Engineer: The target is DUF6692 family protein from unclassified Methylophaga, and the binder is a 71-residue minibinder.
Target sequence: MFQFSKNLVVLTLALTAAACNNNTAPGNDRSAETAPPPSQSPVTSVEKAINEADRMAIEPSSMTIQDYKQVVGESIDCKFQMTAVGMPILVAKNRTGALKINGKVVELESPGATRSEGIELNMSAGDIHVTVTPLEDEGVQLDKGFSQREANLVFDLKKGRKVGYQGYYLCRS
Starting binder sequence: DEERLIMIFYDGGRLAIELRIRRDGKERSKTYFRDDLMAAVADARDDAELAARLRPFGFDESDASPILRLR

Modelled complex:
């Protein structure tokens, strides 16, 4: 007959009796609509996206095609991603860009030129400024017509977070 | 007139964080792996304690939020 630490066994049972928190409401959705809708982040203005979060906690996140097609469509000119095969943090078509912050997709604009695979890309909307700086003069051609360069992306939110990412800048050649 | 930038990237499949500090045309940097920073703040109870735990690494309060997001 082995003796357990009786306190250990009791603690395990006590831990299963978690405190009742006011969890998020029935808006977690189980009753009327049995399955949640497809995961697609809503498009909002920058001001709305920022007002729903702490400015110091806001940073870009990766997007699915369902996210960014709402703003730039499925045929894009350029994108930035942290890994060679990852999902993009920034997507651009003509002078329009898509960026996701606080679970919301926001539209950015560049001031003019649309193509510039060897040139710094600048996009902004409201208090958000995003810069993509190629680290290489020449890109590596990939299948499907993209040219890839190592690059830095800097996200700058006025009176908020400034953060950089090193990754890959892919543009249609 | 010190400028600070946190750069985030993958190094050998591990997430890395570089703190760049530029002052008067001089730039200094130090790179840490996420896991090392997370270990230093594992038992921090609030943002003030997190900032204090990160200060020996060269981070200040403005940097703490980026690191918290990596947890």
């Amino acid at each position: 007959m082995f003796q357990f630490s009786k306190n250990l066994v009791v603690l395990t049972l006590a831990l299963t009796a978690a405190a009742c928190n006011n969890n998020t409401a029935p808006g977690n959705d189980r009753s009327a609509e049995t399955a949640p809708p497809p995961s697609q982040s809503p498009v909002t203005s920058v001001e709305k996206a920022i007002n729903e979060a702490d400015r110091m906690a806001i940073e870009p996140s990766s997007m699915t095609i369902q996210d960014y097609k709402q703003v730039v469509g499925e045929s894009i000119d350029c994108k930035f991603q942290m890994t060679a095969v990852g999902m993009p943090i920034l997507v651009a078509k003509n002078r329009t860009g898509a960026l996701k912050i606080n679970g919301k997709v926001v539209e950015l604009e560049s001031p003019g030129a649309t193509r510039s695979e060897g040139i710094e890309l600048n996009m902004s909307a409201g208090d958000i400024h995003v810069t993509v700086t190629p680290l290489e003069d020449e890109g590596v051609q990939l299948d499907k017509g993209f040219s890839q360069r190592e690059a830095n992306l800097v996200f700058d939110l006025k009176k908020g977070r400034k953060v950089g990412y090193q990754g890959y800048y892919l543009c249609r050649s | 007139d010190e400028e600070r930038l946190i750069m985030i990237f993958y190094d050998g499949g591990r997430l890395a964080i570089e703190l760049r500090i530029r002052r008067d045309g001089k730039e200094r940097s130090k790179t840490y792996f996420r896991d090392d920073l997370m270990a230093a703040v594992a038992d921090a109870r609030d943002d003030a304690e997190l900032a204090a735990r990160l200060r020996p690494f060269g981070f200040d309060e403005s940097d703490a939020s980026p690191i918290l997001r990596l947890r």
Everything discussed here, structures and effects on binding alike, comes from computation, and none of it has been measured. The first variant carries two substitutions: I6V in strand 1 and P66D in helix 3. How does it compare with the starting design, our first baseline?

Analyst: The I6V and P66D variant is predicted to bind worse, so the baseline stays as it is. In the baseline, I6 pairs with the target's G164 backbone to backbone, and V6 keeps that pairing. P66 rests against the target's R161, whereas D66 makes no steady contact with the target, and the whole pose shifts. An acid could in principle attract an arginine, but no such contact forms here. The lost contact at position 66 may contribute, though the two substitutions can't be separated.

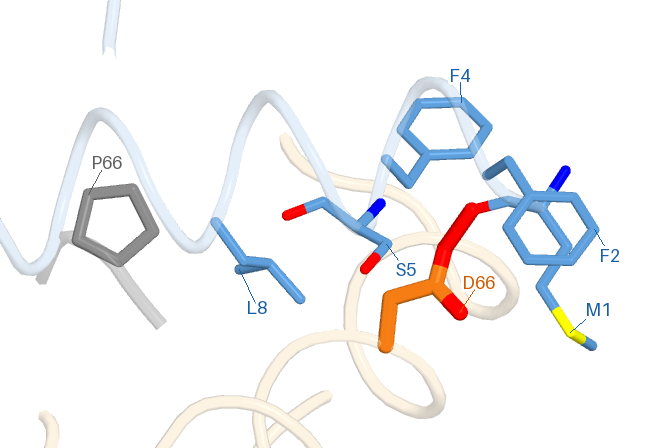
Close-up of P66D, with the old side chain in gray, the new one in orange and the target's residues in blue, including M1, F2, F4, S5 and L8. The close-ups each come from a single predicted structure, whose polar contacts are dashed; the text goes by what most predictions agree on, which may be fewer bonds.

Engineer: Next is a variant with I6F alone, on the same baseline. What does an aromatic side chain do at that strand position?

Analyst: I6F is predicted to impair binding, and it isn't kept. The backbone hydrogen bonds between position 6 and the target's G164 survive, but the pose shifts. The binder's R69 also changes: its backbone now hydrogen-bonds to the target's R161, and its charge no longer sits close to that arginine's. Neither change looks harmful, so the contacts don't explain the result. Phenylalanine is bulkier than isoleucine, and poor accommodation of that bulk is only a possibility.

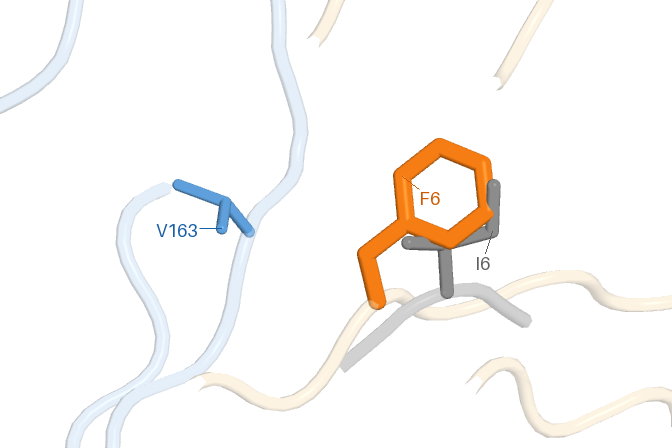
Close-up of I6F, with the target's V163 drawn.

Engineer: Back to helix 3, with P66I as the only substitution. The proline there touches R161. What does isoleucine do?

Analyst: Predicted binding is improved, and P66I joins the baseline. I66 still lies against the target's R161 and now reaches E59 and V163 as well. The pose moves a little further in the binder's favor elsewhere: D63 forms a salt bridge with R161, S65 touches A57, and R69 is no longer crowded against R161's like charge. I8 gives up its contact with V163. A likely reason is that isoleucine offers a larger greasy surface to V163 and to the carbon-rich part of R161.

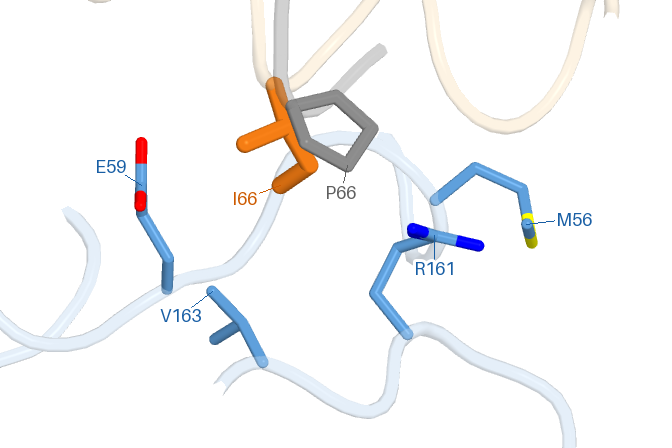
Close-up of P66I, with the target's M56, E59, R161 and V163 drawn.

Engineer: With I66 in the baseline, the next variant pairs R4K in strand 1 with S62H in helix 3. Both original residues have only slight contact with the target. Does the pair matter?

Analyst: The calculation calls it neutral, so neither substitution is carried forward. K4 sits near the target's R161, where two positive charges face each other, while H62 makes a fuller contact with M56. Elsewhere, I6 adds a backbone pairing with K162, D60 gains a salt bridge with R161, and I8 loses M82. The gains may be offset by the losses, but with two substitutions together that remains a guess.

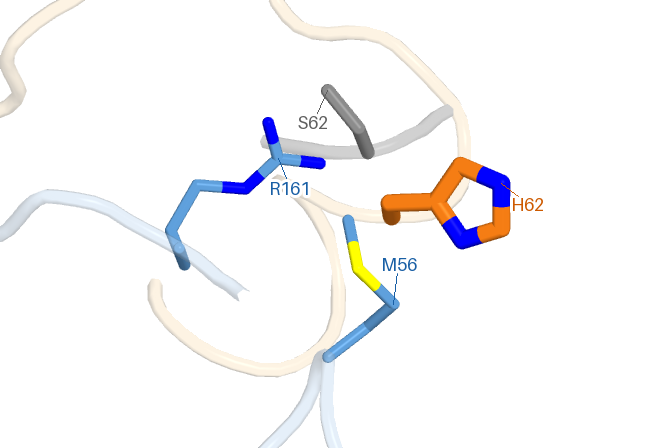
Close-up of S62H, with the target's M56 and R161 drawn.

Engineer: Position 62 again, this time S62V by itself. How does a small greasy side chain fare there?

Analyst: S62V is favored by the calculation and enters the baseline beside I66. Where S62 had little more than glancing contact with the target's M56 and R161, V62 rests firmly against both and against A57. R4 now lies along R161, D60 forms a salt bridge with R161, and I6 pairs through its backbone with K162 as well as G164. I8 loses M82 and S65 loses A57. Valine probably helps because it is nonpolar, like M56 and A57.

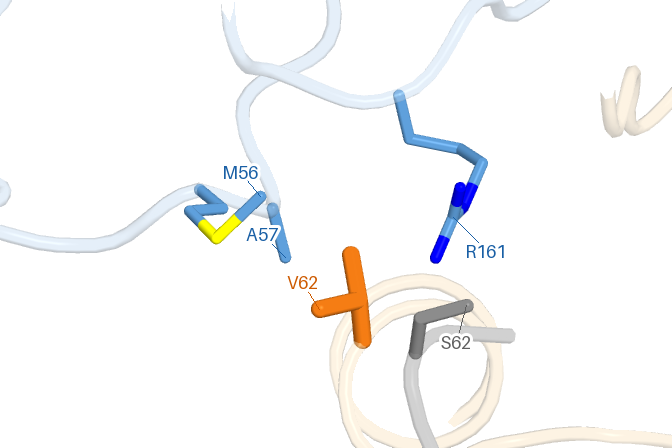
Close-up of S62V, with the target's M56, A57 and R161 drawn.

Engineer: Now a variant that touches two charged residues: D60E, in the loop before helix 3, and R69F, in the helix. D60 bridges to the target's R161 and R69 to its E59. What follows?

Analyst: Predicted binding is greatly reduced, and the baseline is unchanged. Neither new side chain keeps a steady contact with the target, so both salt bridges vanish. The pose shifts too, costing R4 its contact with R161 and I6 its pairing with K162, while I8 regains V163. Phenylalanine carries no charge to answer E59. Glutamate keeps the charge of aspartate but is longer, and it fails to hold R161 in this pose. The share of the damage due to each can't be told.

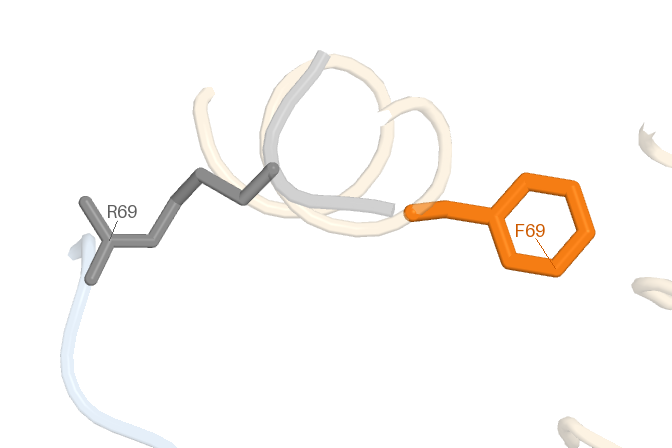
Close-up of R69F, with no target residue near enough to be drawn.

Engineer: The next pair is E3L, at the start of strand 1, and I66L, at the helix position that now holds isoleucine. Leucine and isoleucine are the same size. Does the swap pass unnoticed?

Analyst: Far from it: the variant is predicted to be strongly deleterious, and I66 stays. In the baseline, E3 only grazes the target's K162, while I66 touches A57, R161 and V163. For the variant, the model doesn't settle on a pose that can be trusted, so there are no new contacts to interpret. E3L does remove a negative charge near a lysine, which may hurt, but the pair leaves the cause open.

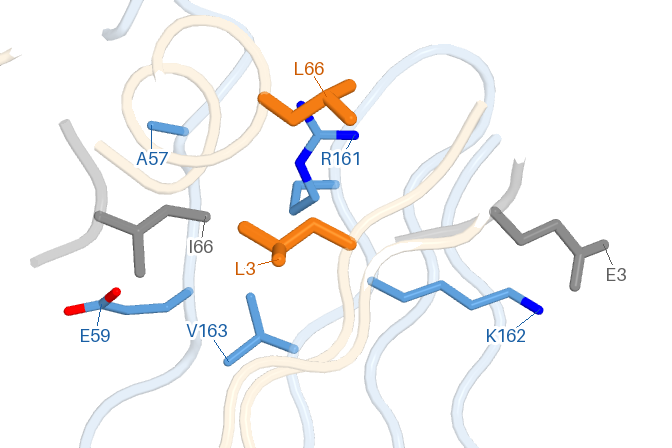
Close-up of I66L and E3L, with the target's A57, E59, R161, K162 and V163 drawn.

Engineer: At the far end of strand 1, Y10 contacts the target's M82 and T83. What does Y10S do?

Analyst: Y10S is predicted to bind far worse, so the tyrosine remains. S10 retains only a faint contact with M82 and none with T83, and no other contact changes are noted. This is a single substitution, so the loss belongs to position 10. The probable reason is size: serine is too small to replace the broad aromatic surface that tyrosine lays against M82 and T83.

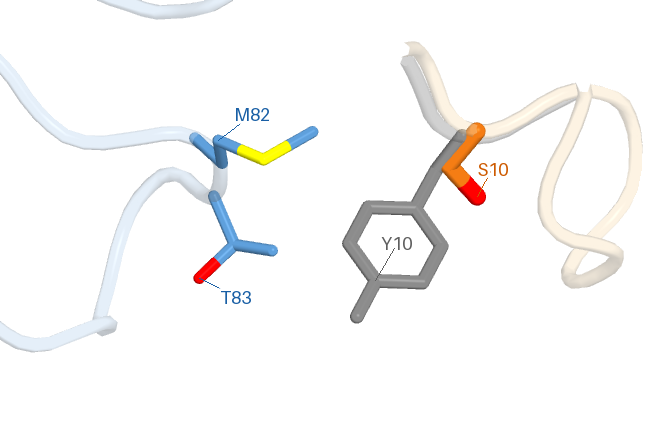
Close-up of Y10S, with the target's M82 and T83 drawn.

Engineer: In the middle of the same strand, M7 lies against the target's N152, G164 and Y165. The variant is M7N, which swaps a greasy side chain for a polar one. Is a possible hydrogen bond worth the trade?

Analyst: Not according to the prediction, which has M7N impairing binding; the baseline keeps M7. N7 does gain a hydrogen bond from its side chain to the backbone of Y165, and it still touches G164. It loses the contact with N152 and the packing against Y165. Elsewhere, R69 picks up a salt bridge with D54. The new polar contacts apparently don't make up for the lost nonpolar surface.

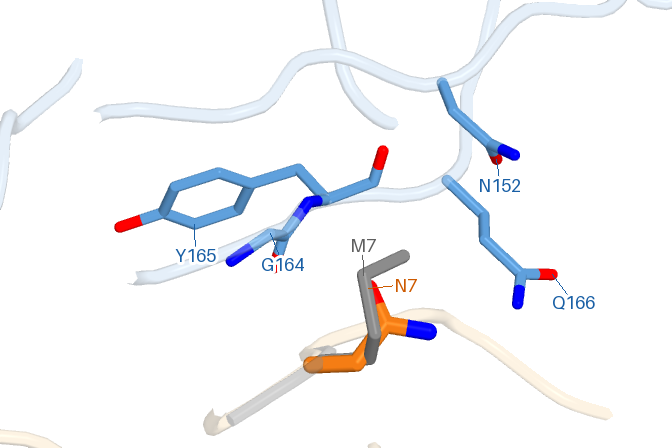
Close-up of M7N, with the target's N152, G164, Y165 and Q166 drawn.

Engineer: D60 comes up again, now alone, as D60S. Its salt bridge with the target's R161 is the contact at stake. How much rides on it?

Analyst: A great deal, by this calculation: D60S is predicted to be severely deleterious, and D60 is retained. The variant yields no dependable pose, so its contacts can't be read. Serine has no charge and cannot form the salt bridge with R161, which is the simplest explanation for the loss.

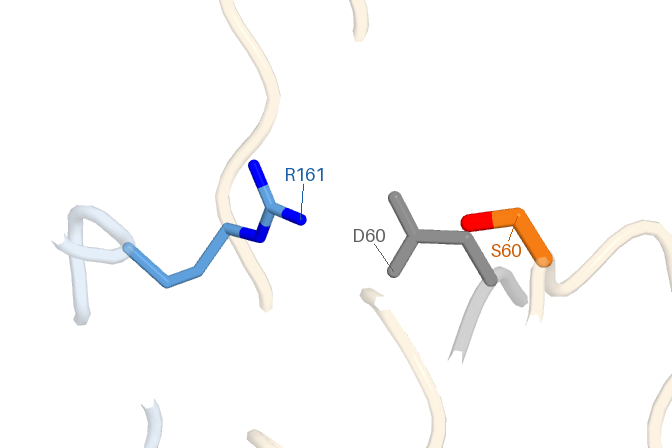
Close-up of D60S, with the target's R161 drawn.

Engineer: Two more residues around R161 change together: R4Y in strand 1 and D63Q in helix 3. R4 lies along that arginine despite the like charge, and D63 bridges to it. What happens?

Analyst: The pair is strongly disfavored by the calculation, and neither substitution is kept. Y4 and Q63 both lack steady contact with the target. As the pose shifts, D60 also loses its salt bridge with R161, I6 its pairing with K162, and V62 its contact with M56. I8 gains V163 and R69 gains M56, along with a backbone hydrogen bond to R161. Losing the negative charge at 63 is a plausible contributor, since glutamine is neutral, but R4Y may matter as well.

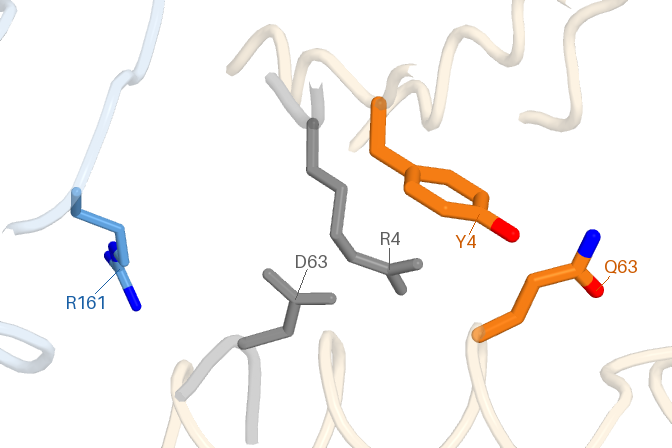
Close-up of R4Y and D63Q, with the target's R161 drawn.

Engineer: I6F was tried on the starting design. Here it is again on the current baseline, which has V62 and I66. Does the new setting change the answer?

Analyst: It is again predicted to be deleterious, this time by a large margin, so I6 stays. In this baseline, I6 pairs through its backbone with both K162 and G164 of the target. F6 keeps the G164 pairing and adds a side-chain contact with V163, but the K162 pairing is gone. The bulk of phenylalanine may disturb the strand's fit here, and the extra greasy contact doesn't compensate.

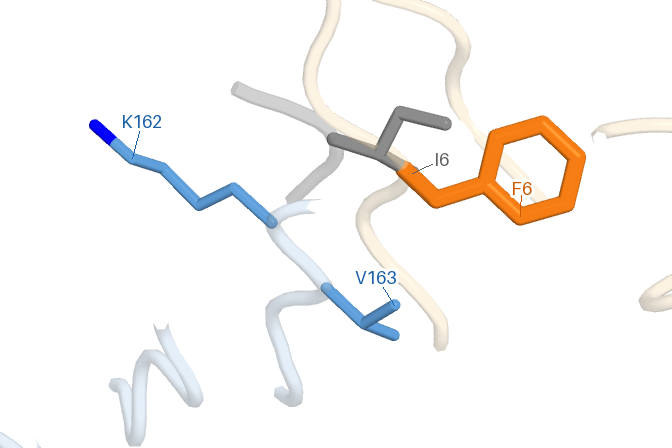
Close-up of I6F on the later baseline, with the target's K162 and V163 drawn.

Engineer: Now the tail after helix 3, with L70H and R71Q together. L70 just brushes the target's E59, and R71 has no steady contact. What does the pair do?

Analyst: Predicted binding is improved, and both substitutions enter the baseline. H70 hydrogen-bonds to E59 and rests against it, while Q71 still makes no steady contact with the target. I8 also regains M82. Histidine's polar ring suits an acidic residue better than leucine does, which makes H70 the likelier source of the gain, though this variant alone doesn't prove it.

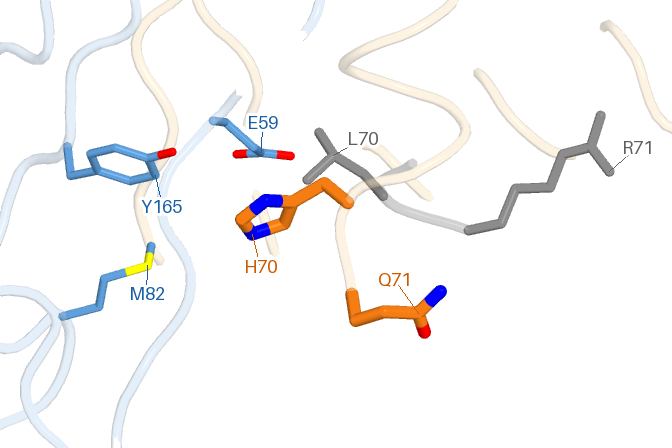
Close-up of L70H and R71Q, with the target's E59, M82 and Y165 drawn.

Engineer: The next variant, H70G, probes that directly by removing the side chain while leaving Q71 in place. What does it show?

Analyst: H70G is predicted to bind far worse, and H70 remains. G70 merely skims E59, with the hydrogen bond gone, and I6 loses a contact with R161. Glycine has no side chain with which to reach the acid. The result supports a real role for H70 in this baseline, although it doesn't measure what R71Q contributes.

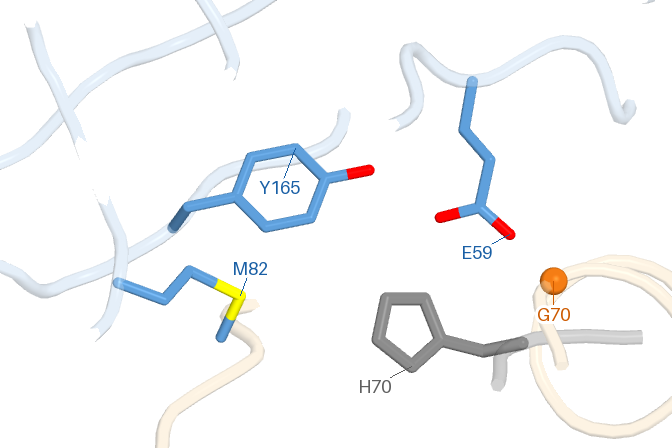
Close-up of H70G, with the target's E59, M82 and Y165 drawn.

Engineer: Phenylalanine now goes in at two places: I8F in strand 1 and R20F in strand 2. I8 touches the target's M82 and Y165 and pairs through its backbone with G164 and Q166. R20 has only marginal contact with N152. Which way does this go?

Analyst: The variant is predicted to improve binding, and both substitutions are carried forward. F8 keeps both backbone pairings and its contact with Y165, trading M82 for V163. F20 has no steady contact with the target. I6 loses R161 and M7 loses N152, so the gain doesn't come from a simple increase in contacts. An aromatic ring against Y165 and V163 is a reasonable explanation, but the part played by R20F is unresolved.

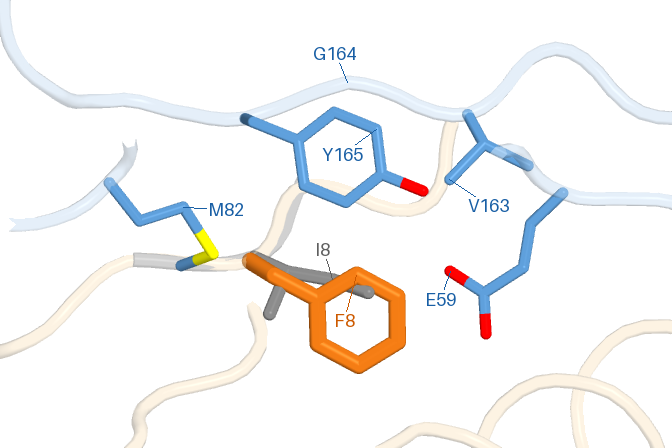
Close-up of I8F, with the target's E59, M82, V163, G164 and Y165 drawn.

Engineer: M7 now contacts only the target's G164 and Y165. The variant is M7F. Does a larger ring at this position add anything?

Analyst: Predicted binding is essentially unchanged, so the baseline keeps M7. F7 touches F4, N152, G164, Y165 and Q166, a clearly wider reach than methionine's. Why that brings no predicted benefit isn't evident from the contacts. Both side chains are large and nonpolar, which fits their similar standing.

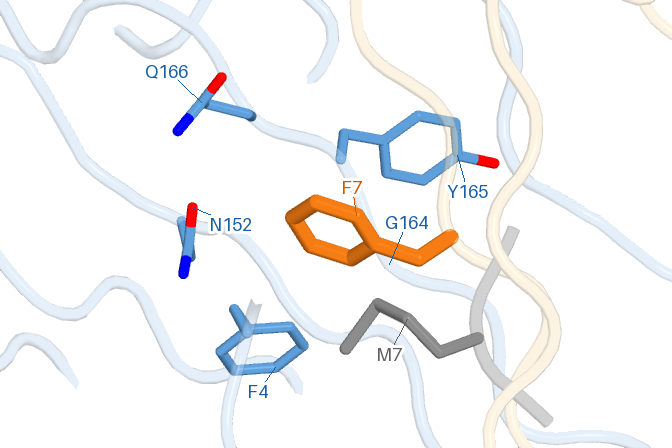
Close-up of M7F, with the target's F4, N152, G164, Y165 and Q166 drawn.

Engineer: The same M7F is now combined with F9R, also in strand 1, where F9 rests against the target's Q166. Does the arginine alter the picture?

Analyst: This variant is also predicted to be neutral, and neither substitution is adopted. F7 makes the same broad set of contacts as before, and R9 still lies against Q166. Since M7F alone is neutral too, F9R appears to add little either way. Arginine's long side chain can evidently cover Q166 about as well as phenylalanine does.

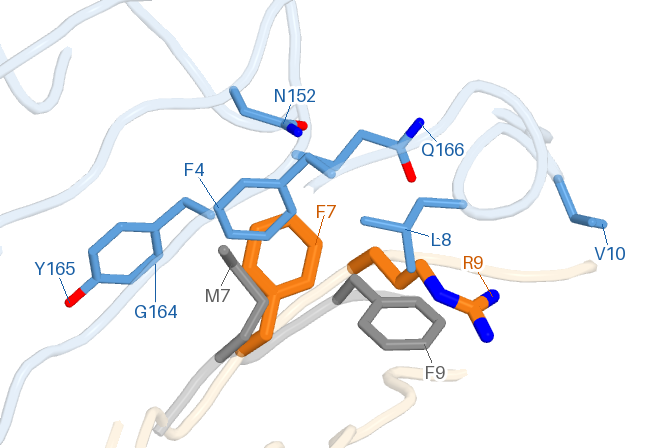
Close-up of M7F and F9R, with the target's F4, L8, V10, N152, G164, Y165 and Q166 drawn.

Engineer: That was the last variant. Which design stands as the overall best?

Analyst: It is the baseline carrying P66I, S62V, L70H, R71Q, I8F and R20F. It is predicted to bind far better than the starting design, and its modelled interface is a confident one.
Final binder sequence: DEERLIMFFYDGGRLAIELFIRRDGKERSKTYFRDDLMAAVADARDDAELAARLRPFGFDEVDASIILRHQ

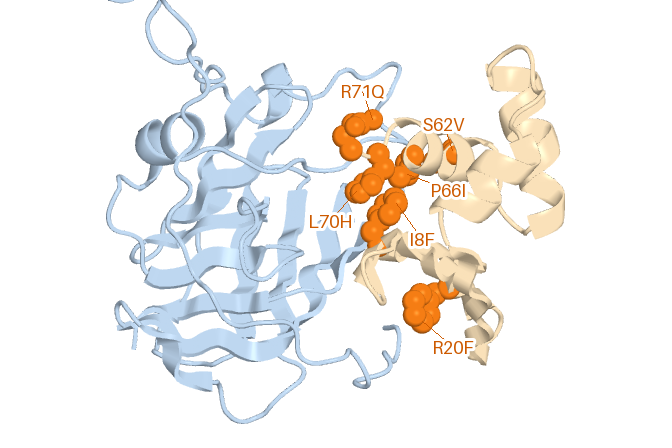
The whole final complex, with the target in pale blue, the binder in pale orange and the side chains that differ from the start as orange spheres.

Engineer: What does this target want from a binder, then?

Analyst: The predictions favor a strand that pairs with the target's edge at K162, G164 and Q166, through the backbone of positions 6 and 8. Isoleucine suits position 6; phenylalanine is disfavored there on both baselines. Position 8 accepts phenylalanine, with the caveat that R20F came with it. Position 7 wants a large nonpolar side chain, methionine or phenylalanine, rather than asparagine. Position 10 needs tyrosine's bulk against M82 and T83, not serine. Position 9 seems tolerant.

Around the target's R161, the predictions favor negative charge and nonpolar cover together. D60 is worth keeping: serine alone is very costly, and glutamate fares badly alongside R69F. D63 bridges to R161 as well, though its loss was tested only together with R4Y. Valine at 62 beats serine, and isoleucine at 66 beats proline; aspartate and leucine at 66 did poorly, but only in pairs.

At the acidic side, H70 answers E59, and cutting it back to glycine is strongly disfavored. R69 bridges to D54 in the final model, and its replacement was tried only with D60E. What to avoid, then, is removing charges that face R161 or E59, shrinking the side chains that cover M82 and Y165, and assuming that more contacts always mean better predicted binding.